# Reading a minibinder's interface with a DM13 protein

The target is a DM13 domain-containing protein from Cyanophyceae. Its binding site spans several strands and their neighbouring loops, mixing acidic side chains with nonpolar patches.

Target sequence: MIRTLLNRCAVVGAVVLTSLTVSFPANADTEADVISSGSFTGVNNHAVTGSVTIVETETGTYAVLDPTFSLDNAPDPKLAFGKDGQYDAETLFHPLTSLTGAQMYLIPDDIDPEDYNEFWLWCERFNVGLGVAPIQE

The binder has 74 residues and three helices.

Starting sequence: QSRRERREERREERNERNPEEGIRRQTRLVEYLHRSYIGALQNPSSSEYMKEGIRFLLMSRIRRLRRLRRRAQQ

Backbone model:
Amino acid sequence: MIRTLLNRCAVVGAVVLTSLTVSFPANADTEADVISSGSFTGVNNHAVTGSVTIVETETGTYAVLDPTFSLDNAPDPKLAFGKDGQYDAETLFHPLTSLTGAQMYLIPDDIDPEDYNEFWLWCERFNVGLGVAPIQE
Amino acid sequence: QSRRERREERREERNERNPEEGIRRQTRLVEYLHRSYIGALQNPSSSEYMKEGIRFLLMSRIRRLRRLRRRAQQ
């Protein structure tokens, strides 16, 4: 609970963190860190800059956008994954809360980032891509 | 065994085989998170929630870097 509650600031829109059934030893040095990372390219005439890094820890897996992140004015931008040029609607997991700057998002446990090789910015309202970052280890 | 657990095992094996590379990778991650935290502090649109979250992740990865360095010296 205490470590899960300390992650409350990292989990946008969610107060209930990881299950209390998750038990880690006090010395859990075996946790993987970076799964993948990549830089954004805009799609459909949108301008996007910056990078995303997928970080896996004992408390959760996170998508981190770096300080140079910028998305032009676009409606309803949301975060998702994809593969080989194909956005996966089953992976829409959070609204983008700022068009610019460093941001961090908890990736839900039902999404395994290794199943995907792209991180998408997607407009759900109009069902159109805004940007994509190919993600590689 | 879950996919996450297998992923963790592979990374630990990689770190054991090449501790110096493990330290370099962790250092780059810490530097990236440090820049992200400073960026969030300087961004007027960044919520306190976002700042605190990035700080927490940064501090957790600094602790891991220190542990990796200690192990490599023994």
């Amino acid at each position: 609970m205490i470590r899960t509650l300390l992650n409350r600031c990292a989990v946008v829109g969610a107060v209930v963190l990881t299950s209390l059934t998750v038990s880690f030893p006090a010395n859990a040095d075996t946790e993987a860190d970076v799964i993948s990372s990549g830089s954004f390219t805009g799609v459909n005439n949108h301008a996007v800059t910056g990078s995303v890094t997928i970080v896996e820890t004992e408390t959760g897996t996170y998508a981190v956008l770096d300080p140079t992140f910028s998305l032009d004015n676009a409606p309803d931008p949301k975060l998702a994954f994809g593969k080989d040029g194909q956005y996966d609607a089953e992976t829409l997991f959070h609204p983008l809360t700022s068009l610019t700057g460093a941001q961090m998002y908890l990736i839900p446990d039902d999404i395994d980032p290794e199943d995907y090789n792209e991180f998408w910015l997607w407009c759900e309202r109009f069902n159109v891509g805004l940007g994509v970052a190919p993600i590689q280890e | 065994q879950s996919r996450r657990e297998r992923r963790e095992e592979r990374r630990e094996e990689r770190n054991e085989r090449n501790p110096e590379e493990g330290i370099r990778r962790q250092t780059r991650l810490v530097e990236y998170l440090h820049r992200s935290y400073i960026g969030a502090l300087q961004n007027p649109s960044s919520s306190e929630y976002m700042k605190e979250g990035i700080r927490f992740l940064l501090m957790s990865r600094i602790r891991r870097l220190r542990r990796l360095r200690r192990r490599a010296q023994q």

All structures and binding outcomes here are computed predictions, and none comes from an assay. Each mutant is made from the running best and compared with it, and its mutations carry forward only if it takes over. Target residues are labelled as such; all others are the binder's.

## The acidic surface and the central strands

In helix 1, R7 forms salt bridges with target E56, D112 and E114. In helix 3, M50 rests against target Q103 and M104. True or false: the R7→Y, M50→E mutant binds less tightly than the starting design.

Prediction: True, it is expected to bind far less tightly. The pose shifts, Y7 lies against target E56, T57 and E58, and E50 keeps only target Q103. Lost charge pairing and lost nonpolar contact may both contribute.

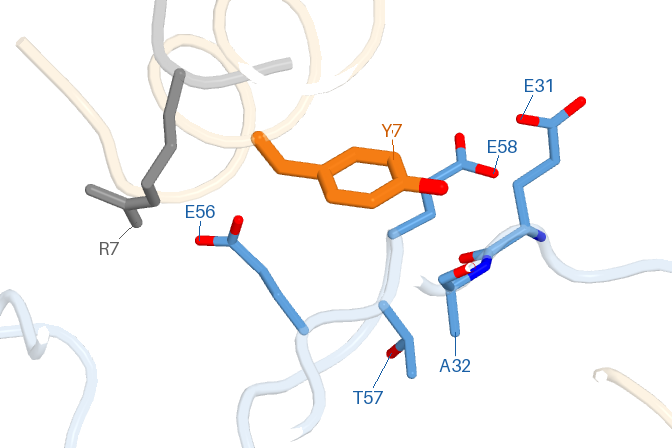
R7→Y near target E56, T57 and E58, with the old binder overlaid on the new pose (old side chain gray, new orange, target residues blue). In every panel, a dashed line is a polar contact in that particular model; a bond that most other predictions lack is treated as absent in the text.

R35 in helix 2 grazes target P67, while L57 in helix 3 sits against target Y62 and M104. Do R35→M and L57→E render the binder less effective?

Prediction: Yes, far less effective in the model. No reliable pose emerges. A plausible cause is the cost of burying glutamate against a nonpolar patch, though the two mutations are not separated.

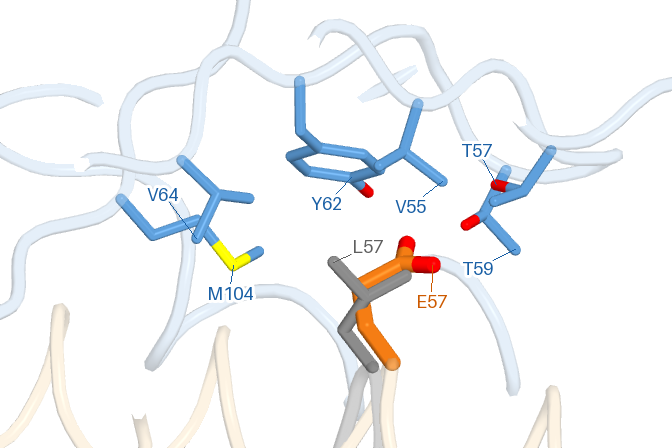
L57→E, overlaid on the earlier pose, near target V55, Y62 and M104.

R11 in helix 1 touches target A32 and pairs with target E56. Is the interaction likely to be reinforced by R11→V?

Prediction: Yes, it is predicted to be reinforced, and this mutant becomes the running best. V11 meets target D33. In the shifted pose, R14 pairs with that aspartate and E8 escapes the like charge of target E31, so the benefit may be indirect.

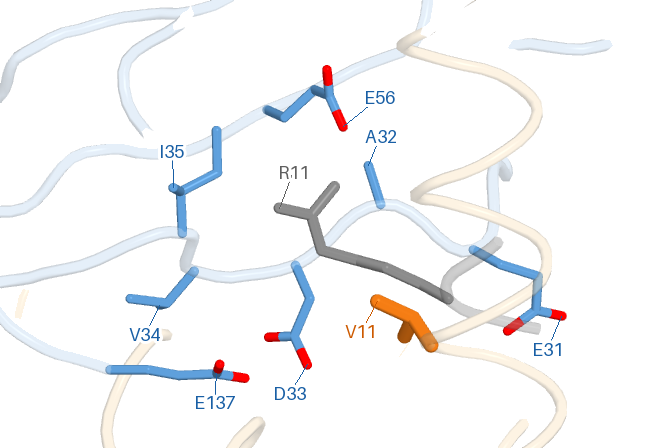
R11→V beside target A32, D33 and E56.

R4 in helix 1 pairs with target E56 and D109, and V11 touches target D33. Does the R4→Y, V11→R mutant bind more tightly than the running best?

Prediction: No, computed binding is essentially unchanged. Y4 lies along target E56, T57 and E58, while R11 pairs with target D33 and E56. This mutant is simply the start plus Y4, yet it matches an improved design, which suggests that the tyrosine helps.

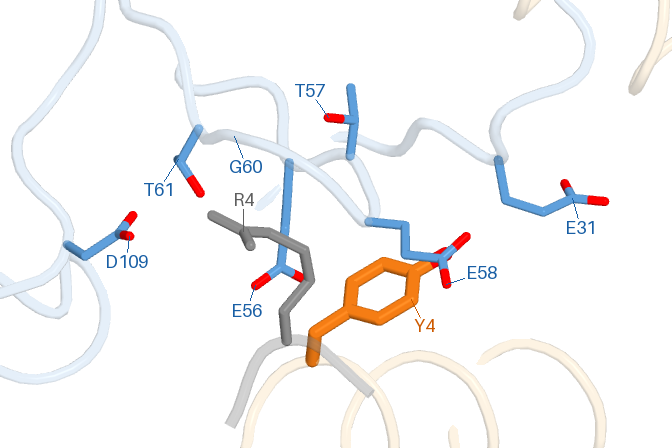
R4→Y beside target E56, T57, E58 and D109.

V11 still touches target D33, and G39 in helix 2 scarcely reaches target P67. What happens to affinity when V11→R and G39→D are introduced?

Prediction: Modelled affinity rises, giving a new running best. R11 pairs with target E56, while D39 fits against target P67 and A102 and hydrogen-bonds to the latter's backbone. Only D39 now differs from the start, so it accounts for the gain over that design, probably by gripping loops that glycine hardly reaches.

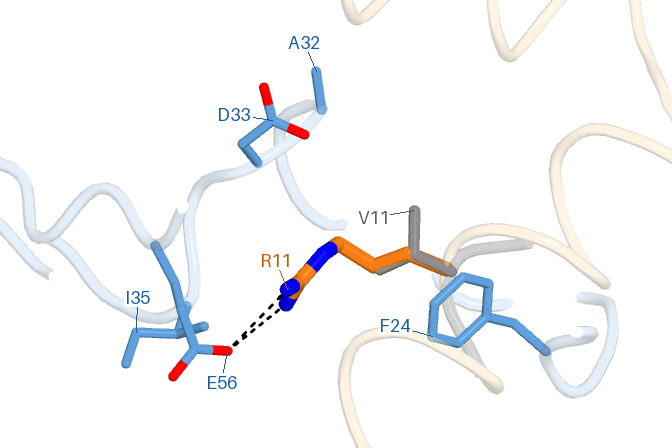
V11→R near target D33 and E56, with the old binder overlaid on the new pose.

L29 in helix 2 contacts target D33 and V55, and R64 in helix 3 pairs with target D33. True or false: the L29→I, R64→A mutant binds less tightly than the running best.

Prediction: True, predicted binding is far weaker. The pose shifts, I29 touches target V34 instead, and A64 makes no lasting contact. Isoleucine's branching near the backbone, the missing salt bridge, or both could be responsible.

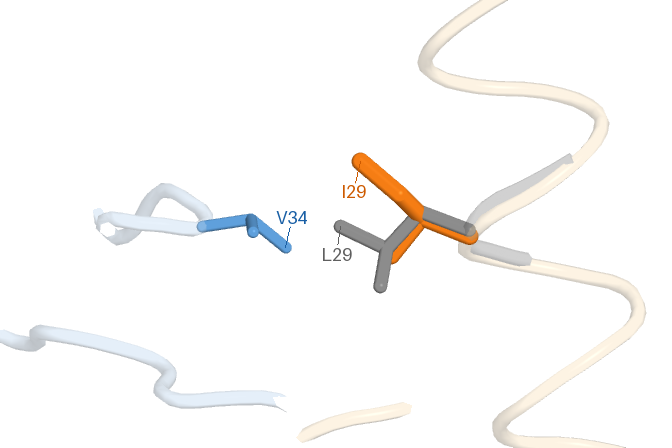
L29→I near target V34, with the old binder overlaid on the new pose.

R25 in helix 2 leans on target E31 and A32, while G53 in helix 3 just brushes target M104. Do R25→G and G53→F make the binder less effective?

Prediction: Yes, it is computed to be much less effective. With no dependable pose, contacts cannot explain why. Glycine may destabilize helix 2, and phenylalanine may be too large for the space beside target M104.

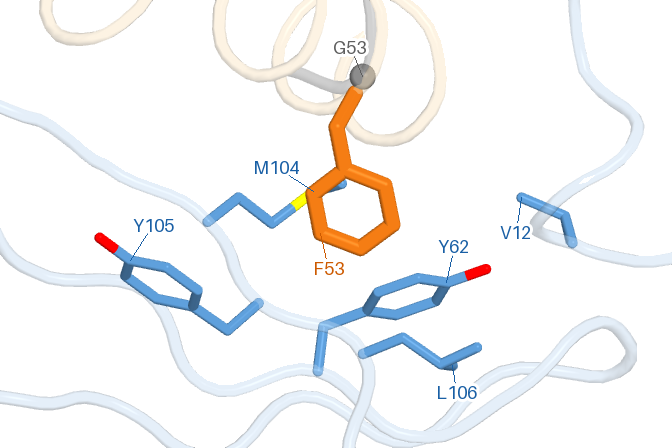
G53→F, overlaid on the earlier pose, near target Y62, M104 and L106.

R4 pairs with target E56, and R61 in helix 3 pairs with target D33 and E58. Is the interaction likely to be reinforced by R4→Y with R61→A?

Prediction: Yes, reinforcement is expected, and this becomes the running best. Y4 spreads over target E56, T57 and E58, while A61 only grazes target A32. The binder resettles, with R3 reaching the backbone of target D109 and I111. A useful ring contact would fit the earlier Y4 mutant, but the smaller residue at 61 may also matter.

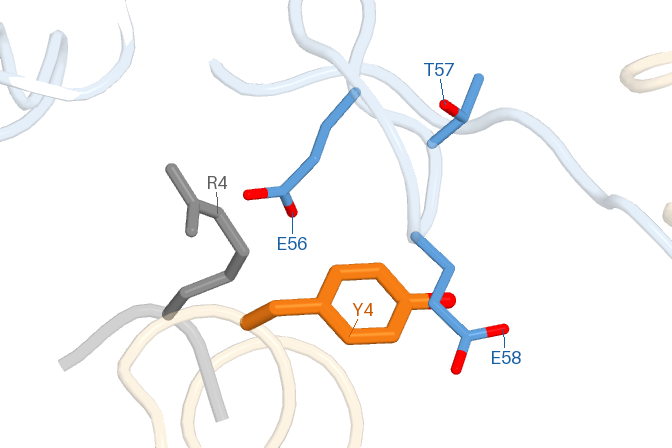
R4→Y near target E56, T57 and E58, with the old binder overlaid on the new pose.

## The loop beside helix 3

R63 in helix 3 now runs along target A28 through E31, hydrogen-bonding to the backbone of target A28 and T30. Does the R63→G mutant bind more tightly than the running best?

Prediction: No, modelled binding is about the same. G63 has only faint contact with target E31. A new hydrogen bond from R64 to the backbone of target A32 might compensate.

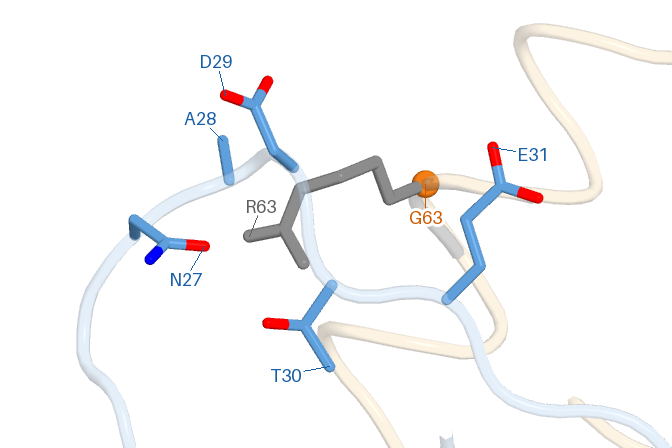
R63→G beside target A28, D29, T30 and E31.

R63 therefore remains against that loop. What happens to affinity with R63→A?

Prediction: Computed affinity holds steady. A63 only skims target A28, T30 and E31, and nothing is gained elsewhere. The simpler reading of both mutants is that the arginine's contacts add little.

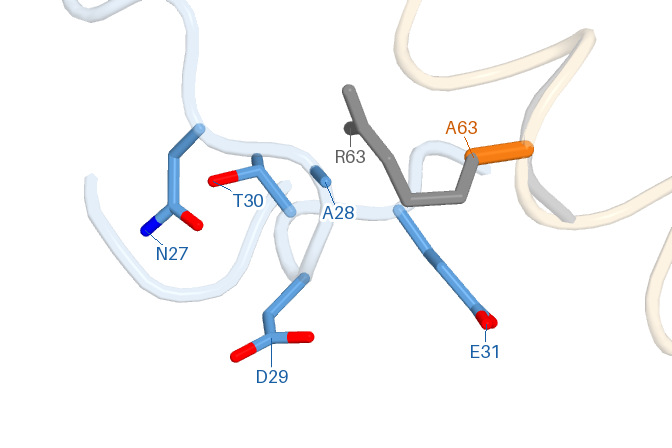
R63→A beside target A28, D29, T30 and E31.

## The strand contacts and their rim

Y32 in helix 2 hydrogen-bonds to target S51, T53, V64 and D66, while Y49 in helix 3 touches target F24 and M104. True or false: the Y32→F, Y49→L mutant binds less tightly than the running best.

Prediction: False; predicted binding is roughly equal. F32 loses the hydrogen bonds but still covers target T53, V64 and D66, and L49 retains target F24. The ring at 32 seems to suffice without its hydroxyl.

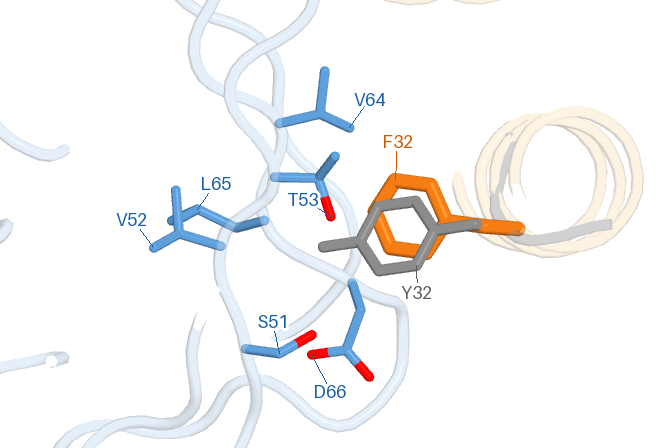
Y32→F among target S51, T53, V64 and D66.

In helix 3, I54 touches target M104, and S60 nestles against target T30, E31 and A32. Do I54→T and S60→G render the binder less effective?

Prediction: No, it is about equally effective in the model. T54 nearly loses target M104, but M50 picks up that contact. G60 preserves a backbone-to-backbone hydrogen bond with target A32, which needs no side chain and may explain the tolerance.

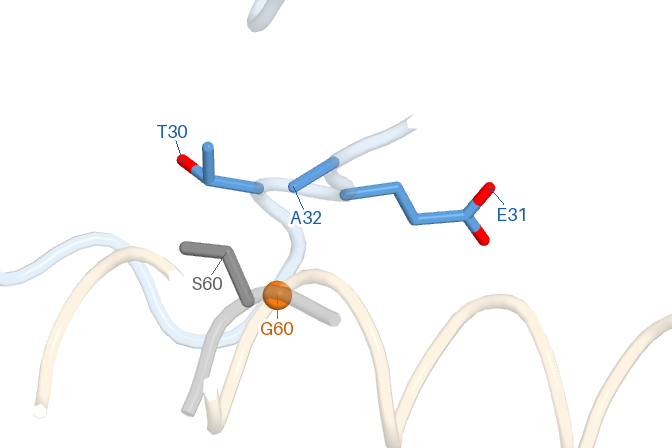
S60→G beside target T30, E31 and A32.

R10 in helix 1 pairs with target E114, and R67 in helix 3 with target E31. Are R10→E and R67→K likely to reinforce the interaction?

Prediction: No, it is expected to stay as it is. K67 keeps its salt bridge. E10 faces the like charge of target E114, but R6 now pairs with that glutamate, perhaps offsetting the repulsion.

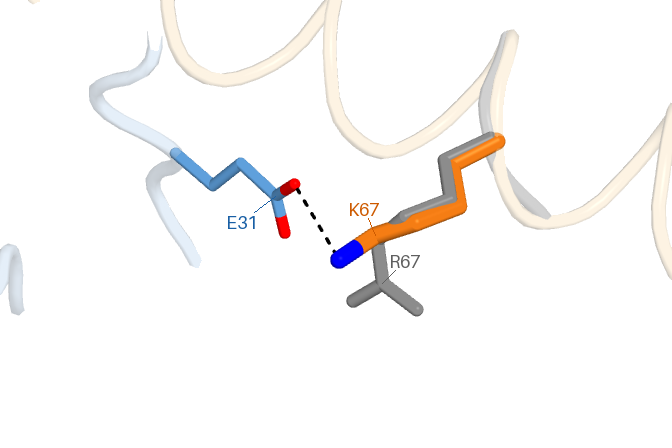
R67→K beside target E31.

R3 in helix 1 touches target D112 and hydrogen-bonds to the backbone of target D109 and I111. E52 in helix 3 meets target F24. Does the R3→L, E52→T mutant bind more tightly than the running best?

Prediction: No, computed binding is essentially unchanged. L3 keeps only target D112, while T52 touches target V22 and F24. The lost hydrogen bonds may be worth little near the binder's end, where water could replace them.

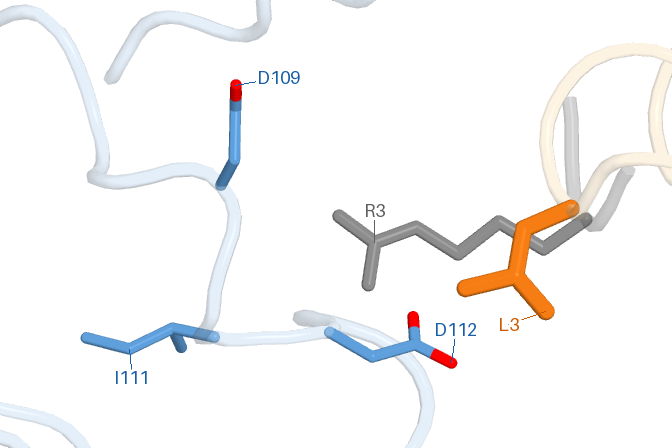
R3→L beside target D109, I111 and D112.

Y32 hydrogen-bonds around target T53 and V64, and R63 lines the loop holding target D29. What happens to affinity when Y32→F and R63→D are combined?

Prediction: Modelled affinity holds steady. F32 keeps the ring contacts, while D63 sits close to the negative charge of target D29. Tolerance of even a charge reversal supports the idea that position 63 contributes little.

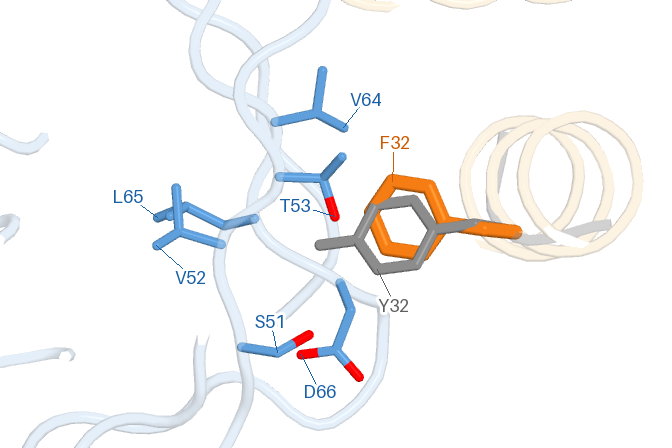
Y32→F near target T53, V64 and D66.

F56 in helix 3 lies against target F24, T30 and T57. True or false: the F56→W mutant binds less tightly than the running best.

Prediction: False; expected binding is roughly equal. W56 keeps those partners, adds target P25 and Y62, and hydrogen-bonds to the proline's backbone. The contacts do not explain why this brings no gain.

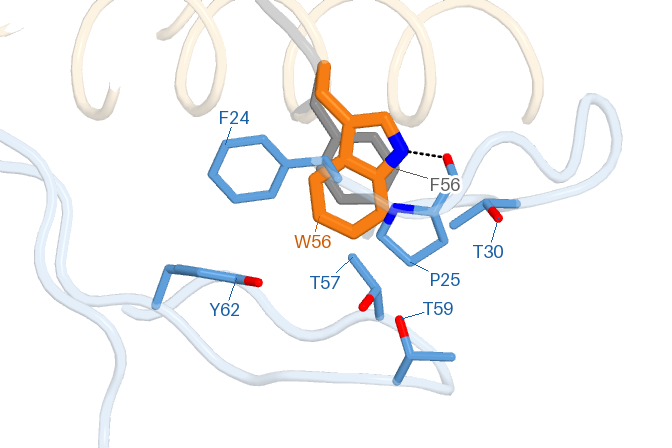
F56→W among target F24, P25, T30, T57 and Y62.

Y32 both covers and hydrogen-bonds to target T53, V64 and D66. Does Y32→W render the binder less effective?

Prediction: No, it is predicted to be about as effective. W32 covers the same patch plus target L65, without the hydrogen bonds, while L33 loses touch with target V64. Any of the three aromatic side chains tried appears to serve here.

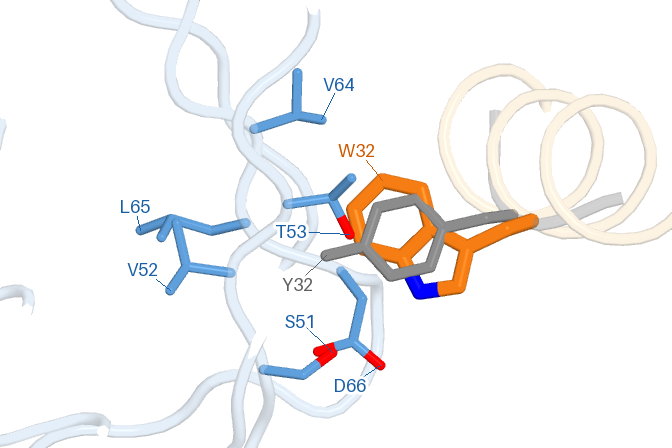
Y32→W among target T53, V64, L65 and D66.

R64 forms salt bridges with target E31 and D33. Is the interaction likely to be reinforced by R64→H?

Prediction: No, the modelled interaction is left much as it is. H64 rests on target E31 and hydrogen-bonds to target D33. A polar contact may be enough here; the earlier alanine offers none, although its effect cannot be separated from that of L29→I.

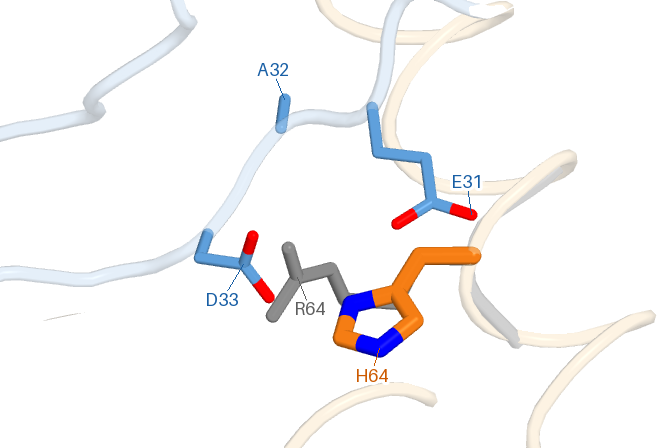
R64→H beside target E31, A32 and D33.

## The whole interface

The overall best design carries R4→Y, G39→D and R61→A. It is predicted to bind far better than the start, with a confidently modelled interface.

Final sequence: QSRYERREERREERNERNPEEGIRRQTRLVEYLHRSYIDALQNPSSSEYMKEGIRFLLMSAIRRLRRLRRRAQQ

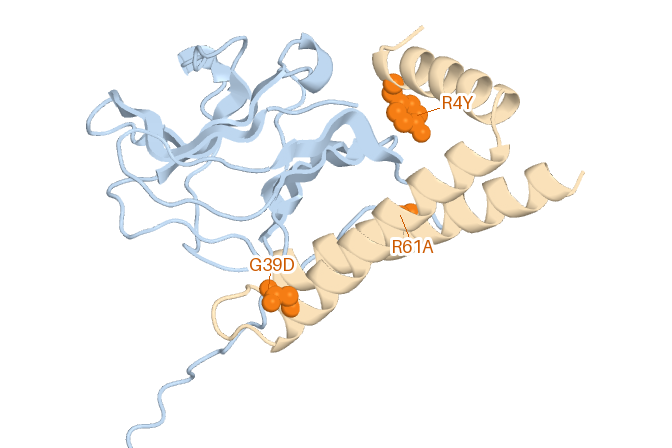
The final complex, with the target pale blue, the binder pale orange and side chains that differ from the start as orange spheres.

Along helix 1, the predictions favor tyrosine at 4 against target E56 through E58, and appear to favor arginine at 7 among target E56, D112 and E114. On helix 2, they favor aspartate at 39 beside target P67 and A102, and accept any tested aromatic ring at 32. On helix 3, they point to a nonpolar residue at 57 against target Y62 and M104, and a hydrogen-bond donor at 64 near target D33. Alanine is acceptable at 61, and position 63 is notably permissive.

The mutations to avoid come in pairs, so blame is tentative. The predictions disfavor mutants that put acid at 50 or 57, or bulk at 53, all near target M104, and those same mutants lose R7, R35 and R25, respectively. They also disfavor changing L29 while stripping R64. Overall, they favor a binder that meets the target's nonpolar patch with snug, uncharged side chains and its acidic clusters with a few well-placed basic ones.